Student: The target is a bacterial type II toxin-antitoxin system PemK/MazF family toxin: MSDIPVRRGQIWYADLPDEEIGSVQSGRRPVLVTQSDRLNRNSTTVVVAIITSRLKRIDDPAHVVLPIMKGLPMQSMVEAEQRKTISKSQLLDYRCTLDNKTMARVTRALRRCEMDSDGPNYRIRRKRGNKAQVPIRRRSSK

The starting minibinder is: SLVKIVKILYKILDIILKILKKILEKIQDIYDKIVEKYADDDYDYDYDYGENAEIIYYATKYHYFYATFFGKLMNKLYKIYEKLKEYLKKQ

Structure prediction before any mutation:
């Protein structure tokens, strides 16, 4: 286990036994820690999203283009729909931490993976302090 | 010599990669600024951008086009760059 505390927004190389690839010898893949820091402090597991340098369907709302960083030198994207719960022991090498602006885009993509619906609006109402946060669909104003 | 030619190509490619990194950063910055300016205060919680939906739609479309083009170019050239680096390291 690394000496670096695991925190949301960090990119690590992780040991992922992925049967879709069929390659156990090259199971090191970049992942983004998406789990809250409360759970990071209090759990032996962590939720991560897959990172890929195969730039397919960048316009998908679940995909987040990442900046070029020293720890991730190829142009890459997060696939927020590709999340896995793994053991912290599978996190091998810390690579870099996303800035706040990029991580905000990831948060939005994660919500799109969970909250987009073709049917009823299941959105959560917000309290005072922020504006009422019920998203307004155009059809509701008709 | 071959080594000298590869050293020159390596330096040129290094410059090109730095330029591509800046282009990709600018493409993203432009998109982020458009979203920040035209999405309402609830953008993170609202998947409908209200009256500015058309502006956001086209900004997303152009971001997709240019980020894909330059991103794939960057990655192809970076793979060549790493191969040249490894060749020169062994000389």
């Amino acid at each position: 286990m690394s000496d670096i505390p695991v925190r949301r927004g960090q990119i690590w190389y992780a040991d992922l036994p992925d049967e879709e690839i069929g390659s156990v010898q090259s199971g090191r893949r970049p992942v983004l820690v998406t789990q809250s820091d409360r759970l990071n402090r209090n759990s032996t597991t962590v939720v991560v999203a897959i990172i890929t340098s195969r730039l397919k369907r960048i316009d998908d709302p679940a995909h987040v283009v990442l900046p070029i960083m020293k720890g991730l030198p190829m142009q890459s994207m997060v696939e927020a729909e590709q999340r896995k719960t793994i053991s912290k022991s599978q996190l091998l090498d810390y690579r870099c931490t996303l800035d706040n602006k990029t991580m905000a885009r990831v948060t939005r993509a994660l919500r799109r993976c969970e909250m987009d619906s073709d049917g009823p609006n299941y959105r959560i109402r917000r309290k005072r302090g922020n504006k009422a946060q019920v998203p307004i669909r155009r059809r509701s104003s008709k | 010599s071959l080594v000298k030619i590869v050293k020159i190509l390596y330096k040129i490619l290094d410059i090109i990669l730095k330029i591509l990194k800046k282009i990709l950063e600018k493409i993203q910055d432009i998109y982020d600024k458009i979203v920040e300016k035209y999405a309402d205060d609830d953008y993170d919680y609202d998947y409908d951008y209200g009256e500015n939906a058309e502006i956001i739609y086209y900004a997303t479309k152009y971001h997709y086009f240019y980020a894909t083009f330059f991103g794939k170019l960057m990655n192809k050239l970076y793979k060549i760059y790493e191969k040249l680096k490894e060749y020169l390291k062994k000389q």

Tutor: All structures and outcomes here are computed predictions, not experimental measurements.

Student: The first step pairs D44N with M74Q. The binder's loop residue Asp44 forms a salt bridge with target Arg108, and its Met74, in the second helix, rests against target Ile68. Does the pair strengthen or weaken the predicted complex?

Tutor: It weakens it greatly, leaving no reliable model of the complex. Losing a charge or a nonpolar contact could each be responsible. The starting design remains the baseline.

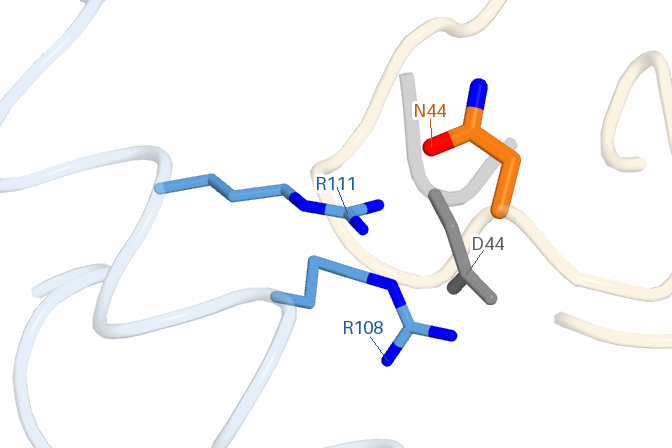
D44N overlaid on the baseline pose near Arg108 and Arg111, with the old side chain gray, the new one orange and target residues blue. The close-ups each come from a single predicted structure, whose polar contacts are dashed; the text follows the consensus of the predictions, so the two can differ.

Student: Next come D32H and Y43H. Asp32, in the first helix, touches target Lys101 and pairs with Arg105, while loop Tyr43 hydrogen-bonds to target Arg108. Is the modelled association less stable?

Tutor: Yes, much less, and the binder cannot be placed with confidence. Histidine lacks aspartate's negative charge and tyrosine's reach, and either might matter.

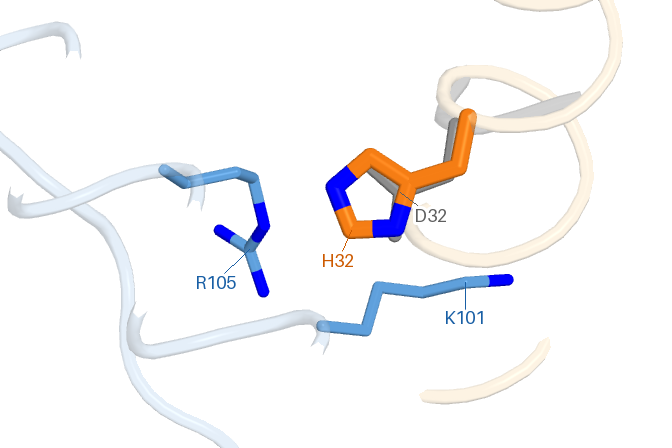
D32H overlaid on the baseline pose near target Lys101 and Arg105.

Student: Loop Asp48 grazes target Arg137, and Ala67, in the second helix, grazes target Ile58. Do D48N and A67S reduce predicted affinity?

Tutor: Yes, sharply, with no dependable pose. Such faint contacts don't explain the loss, and neither substitution can be singled out.

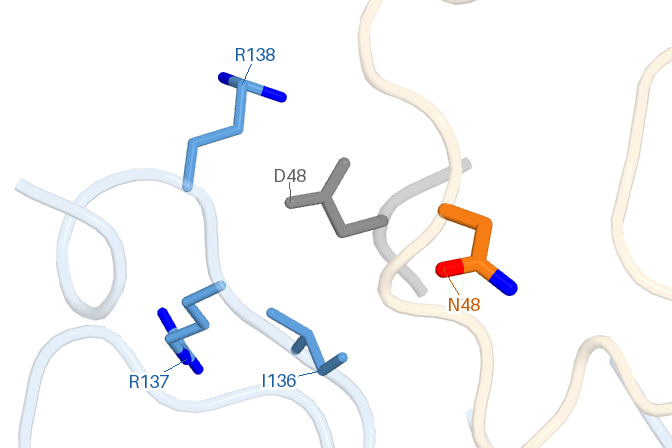
D48N overlaid on the baseline pose near target Ile136, Arg137 and Arg138.

Student: Lys21, in the first helix, lies against target Ile68. Is K21E a predicted downgrade?

Tutor: Yes, a large one, and the pose is uncertain. Perhaps a negative charge is unwelcome beside that nonpolar residue, though the contact alone doesn't establish it.

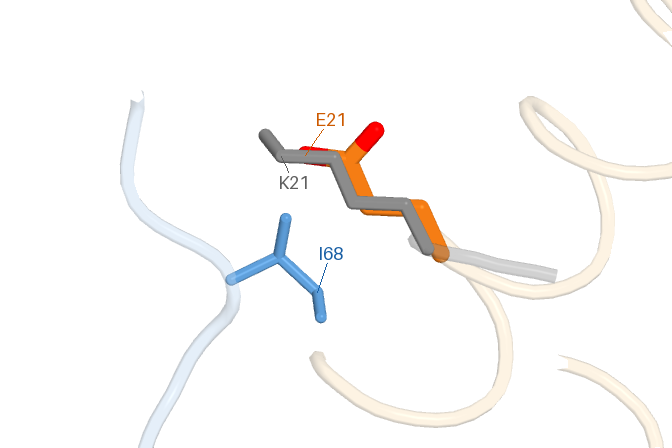
K21E beside target Ile68.

Student: Loop Asp46 brushes target Arg123 and Ile136. My claim is that D46M and the baseline bind about equally in the model. True or false?

Tutor: False; the variant is predicted to bind far worse, without a trustworthy placement. The old contacts are too marginal to say why.

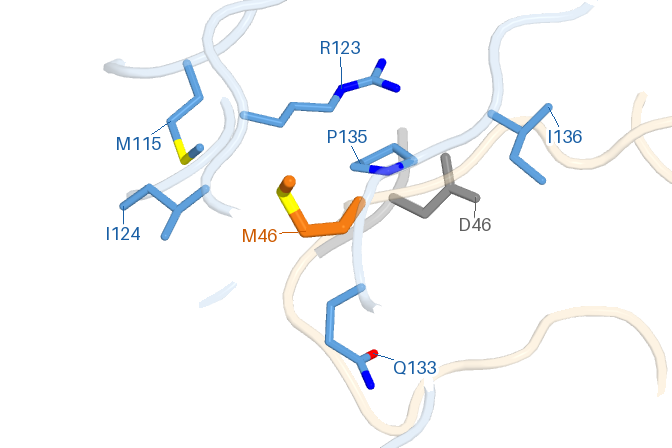
D46M overlaid on the baseline pose near target Arg123 and Ile136.

Student: D44F replaces the aspartate that pairs with target Arg108. Where does it stand in predicted binding?

Tutor: Far behind the baseline, with no convincing pose. Phenylalanine cannot form a salt bridge, so this lone substitution suggests that the acid helps anchor the loop.

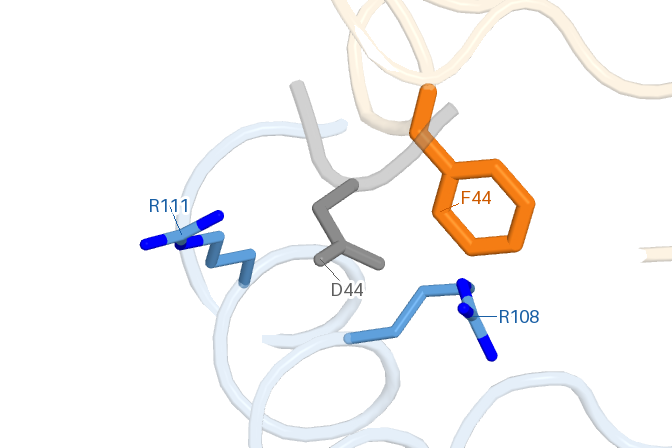
D44F overlaid on the baseline pose near target Arg108 and Arg111.

Student: Thr68, in the binder's second helix, lightly touches target Leu55 and Ile58. Does T68M strengthen or weaken the modelled complex?

Tutor: It weakens it, and the binder's placement is doubtful. The longer side chain may not fit there, despite its nonpolar neighbours.

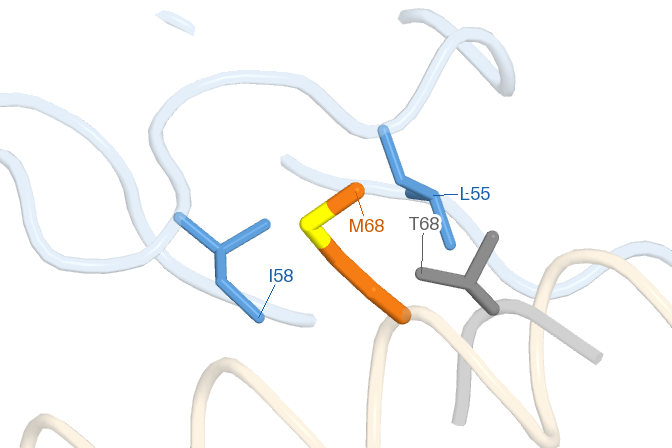
T68M near target Leu55 and Ile58.

Student: Now take K21Q with A67F. Lys21 contacts target Ile68, and Ala67 only just reaches target Ile58. Is the predicted association less stable?

Tutor: No, it becomes more stable, and this is the new baseline. The pose shifts, Gln21 keeps the Ile68 contact, and Phe67 nestles against target Ile58, Val65 and Gln75. The ring plausibly fills space that alanine leaves empty, although this step cannot separate the two substitutions.

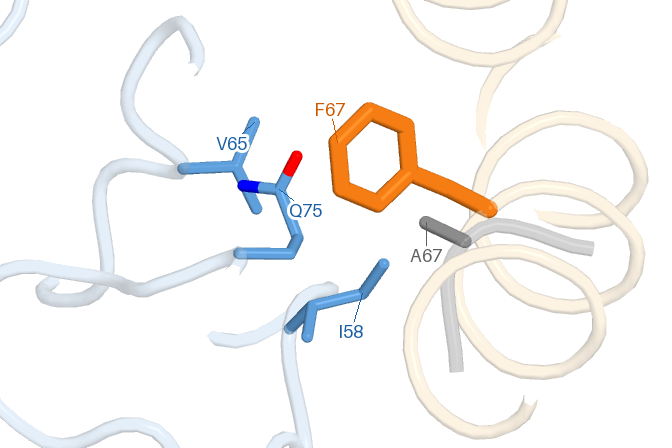
A67F among target Ile58, Val65 and Gln75.

Student: Do Q21K and F67M, replacing those same two residues and their contacts, reduce the expected affinity?

Tutor: No, they leave it about as is, so the baseline keeps Gln21 and Phe67. In a shifted pose, Lys21 touches target Ile68 and Met67 retains only Val65. This variant differs from the start only at position 67, which suggests that nonpolar bulk there is what helps, and that it need not be aromatic.

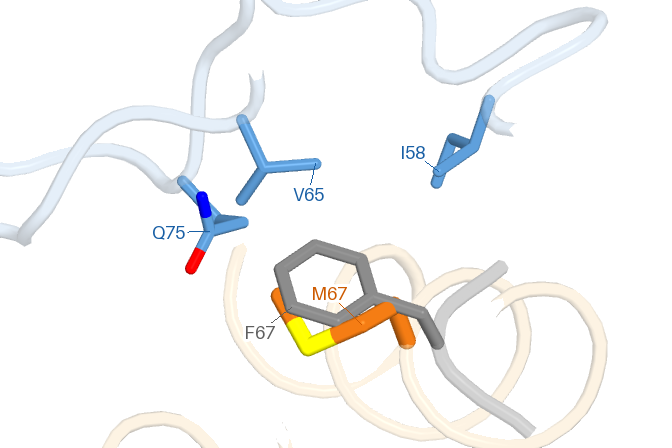
F67M near target Ile58, Val65 and Gln75.

Student: Loop Asn52 has no lasting contact with the target. Is N52D a predicted downgrade?

Tutor: No, essentially a lateral move, and it isn't kept. The pose shifts, but Asp52 finds no steady partner either, so its charge probably has little to act on.

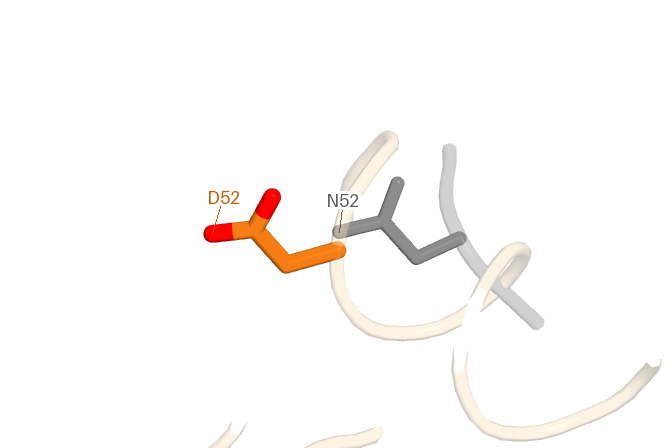
N52D, with no target residue close enough to draw.

Student: In this baseline, Tyr43 skims target Arg108 and Arg112, and Asp44 skims Arg123. I claim that Y43F with D44I leaves predicted binding about equal. True or false?

Tutor: False; it is predicted to be far worse, with no credible pose. Removing a hydroxyl and an acid may leave the loop poorly matched to these arginines. That fits the other substitutions at 44, though the blame here cannot be divided.

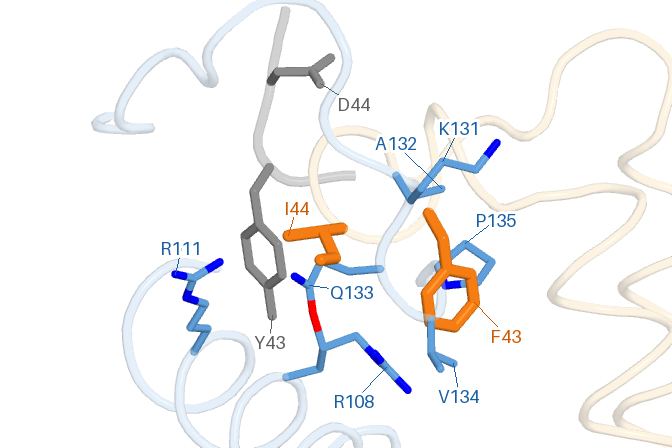
Y43F and D44I overlaid on the baseline pose near target Arg108 and Arg111.

Student: Asp46 now has no steady target contact. Where does D46M stand in modelled binding against this baseline?

Tutor: About level, and it isn't adopted. The pose shifts and Met46 just brushes target Arg123. The same substitution is very costly in the starting design, so its effect seems to depend on the rest of the binder.

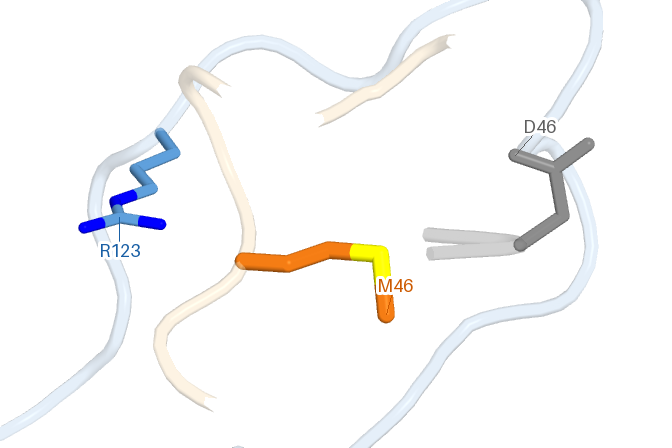
D46M near target Arg123, with the old binder overlaid on the new pose.

Student: Leu24, in the first helix, sits against target Gln75, and loop Asp41 grazes target Arg126. Do L24F and D41A strengthen or weaken the predicted complex?

Tutor: They weaken it severely, and no reliable arrangement emerges. The ring might crowd Gln75, or the loop might miss its charge.

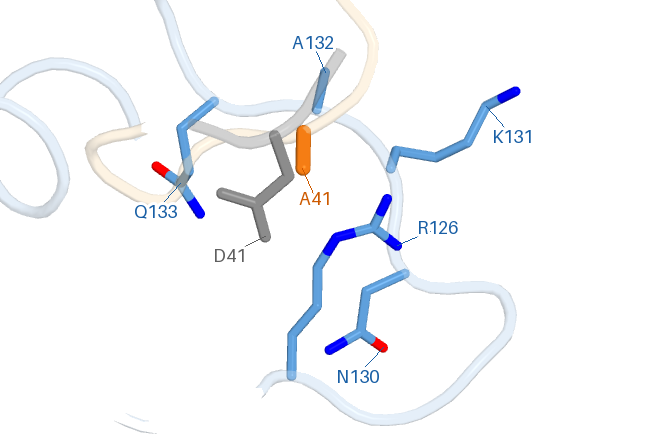
D41A overlaid on the baseline pose near target Arg126 and Asn130 through Gln133.

Student: Gln28, in the first helix, faintly contacts target Val65 and Arg105, and loop Tyr47 faintly contacts Ile136. Do Q28E and Y47W make the modelled association less stable?

Tutor: Yes, far less, with the pose unresolved. Glutamate near an arginine sounds attractive, but any benefit is invisible in this pair, and the contacts don't reveal the cause.

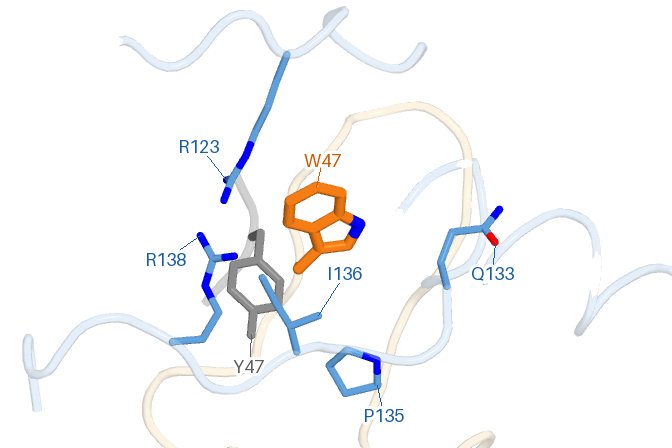
Y47W overlaid on the baseline pose near target Arg123, Pro135 and Ile136.

Student: Loop Asp42 lies at the edge of target Arg123, Pro135 and Ile136. Does D42S reduce predicted affinity?

Tutor: Yes, greatly, and the placement is unreliable. The acid may supply general attraction to this arginine-rich region, or help shape the loop.

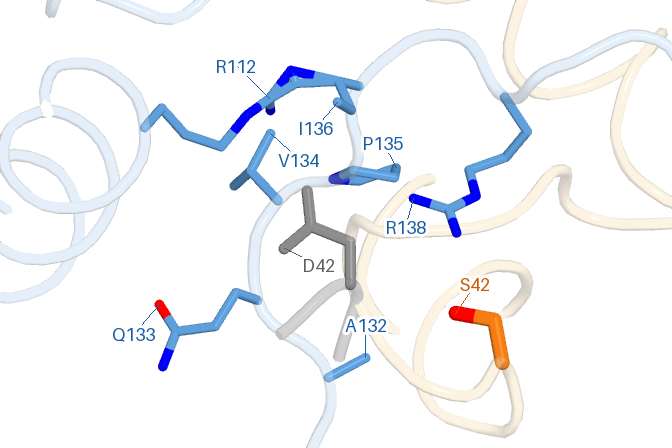
D42S overlaid on the baseline pose near target Arg112, Pro135 and Ile136.

Student: Is D42Y, replacing that same lightly touching aspartate, a predicted downgrade?

Tutor: Yes, a large one, again without a dependable pose. Small and large neutral replacements both fare badly, which points to the lost carboxylate more than to size.

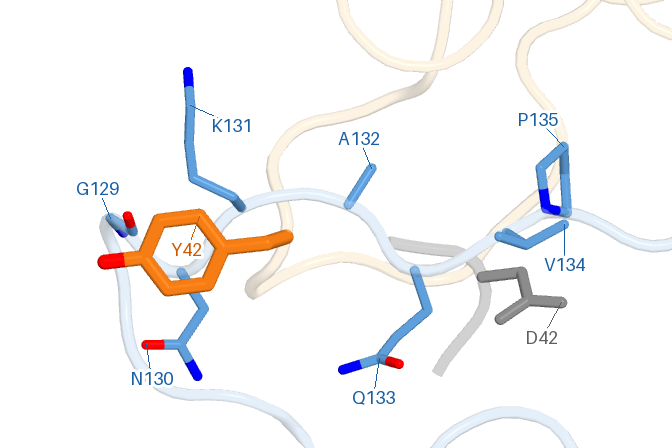
D42Y overlaid on the baseline pose near target Gly129 through Pro135.

Student: The binder's Met74 rests against target Ile68. I claim that M74Y and the baseline have about equal predicted binding. True or false?

Tutor: False; the variant is predicted to bind far better and becomes the baseline. The pose shifts, and Tyr74 keeps the Ile68 contact while hydrogen-bonding to the backbone of target Pro73. Tyrosine probably suits this spot because it offers both a broad nonpolar face and a polar tip.

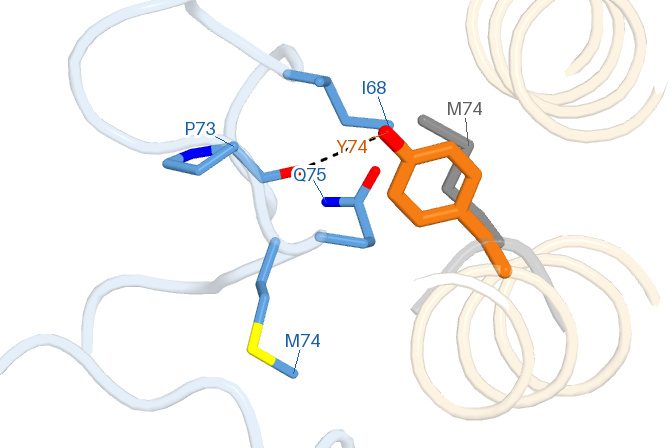
M74Y near target Ile68, Pro73, Met74 and Gln75.

Student: Y74V replaces the tyrosine that meets target Ile68 and Pro73. Where does it stand in predicted binding?

Tutor: Behind the baseline, so Tyr74 stays. Val74 hardly reaches Ile68 and loses the hydrogen bond, presumably being too short and lacking a hydroxyl. As the pose shifts, Gln21 gains a hydrogen bond to the backbone of target Ile68, but the loop loses ground. Binder Asp44 no longer lies against Arg108, Tyr45 loses its backbone hydrogen bond to Arg123, and Tyr47 leaves Asp116.

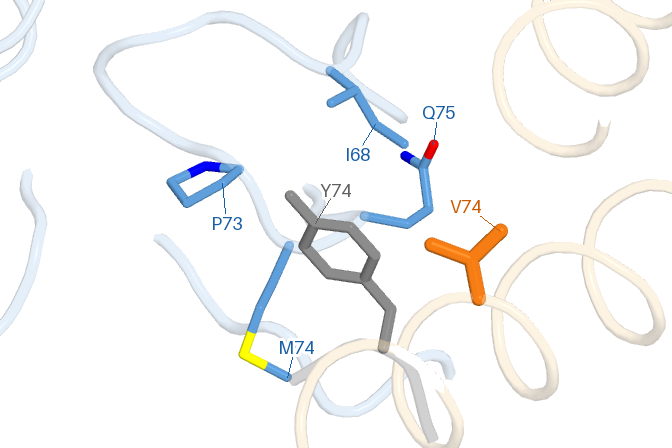
Y74V near target Ile68, Pro73, Met74 and Gln75.

Student: Which design is best overall?

Tutor: The one carrying K21Q, A67F and M74Y, which has a confidently modelled interface and is predicted to bind far better than the start: SLVKIVKILYKILDIILKILQKILEKIQDIYDKIVEKYADDDYDYDYDYGENAEIIYYATKYHYFYFTFFGKLYNKLYKIYEKLKEYLKKQ

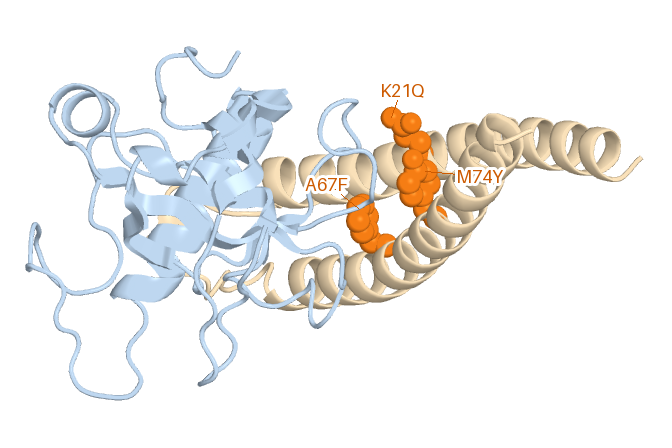
The final complex, with the target pale blue, the binder pale orange and side chains that differ from the start as orange spheres.

Student: So what does this target want from a binder?

Tutor: The predictions favor helices that cover its largely nonpolar patch. That means nonpolar bulk at binder position 67, against target Ile58 and Val65, and tyrosine at 74, reaching Ile68 and the Pro73 backbone. Lysine or glutamine serves at 21. Binder Tyr64, Lys72, Asn75, Tyr78 and Lys79 also contact this area, with Asn75 hydrogen-bonding to the Ser53 and Gln75 backbone, though no step tests them.

They also favor acids and tyrosines facing the target's basic surface. In the final model, binder Asp32 pairs with Lys101 and Asp44 with Arg108 and Arg111, while Tyr43, Tyr45 and Tyr47 lie along Arg108, Met115 and Arg112 respectively. The predictions argue against removing the acids at 42 and 44, placing glutamate at 21 or methionine at 68, and shrinking position 74 to valine.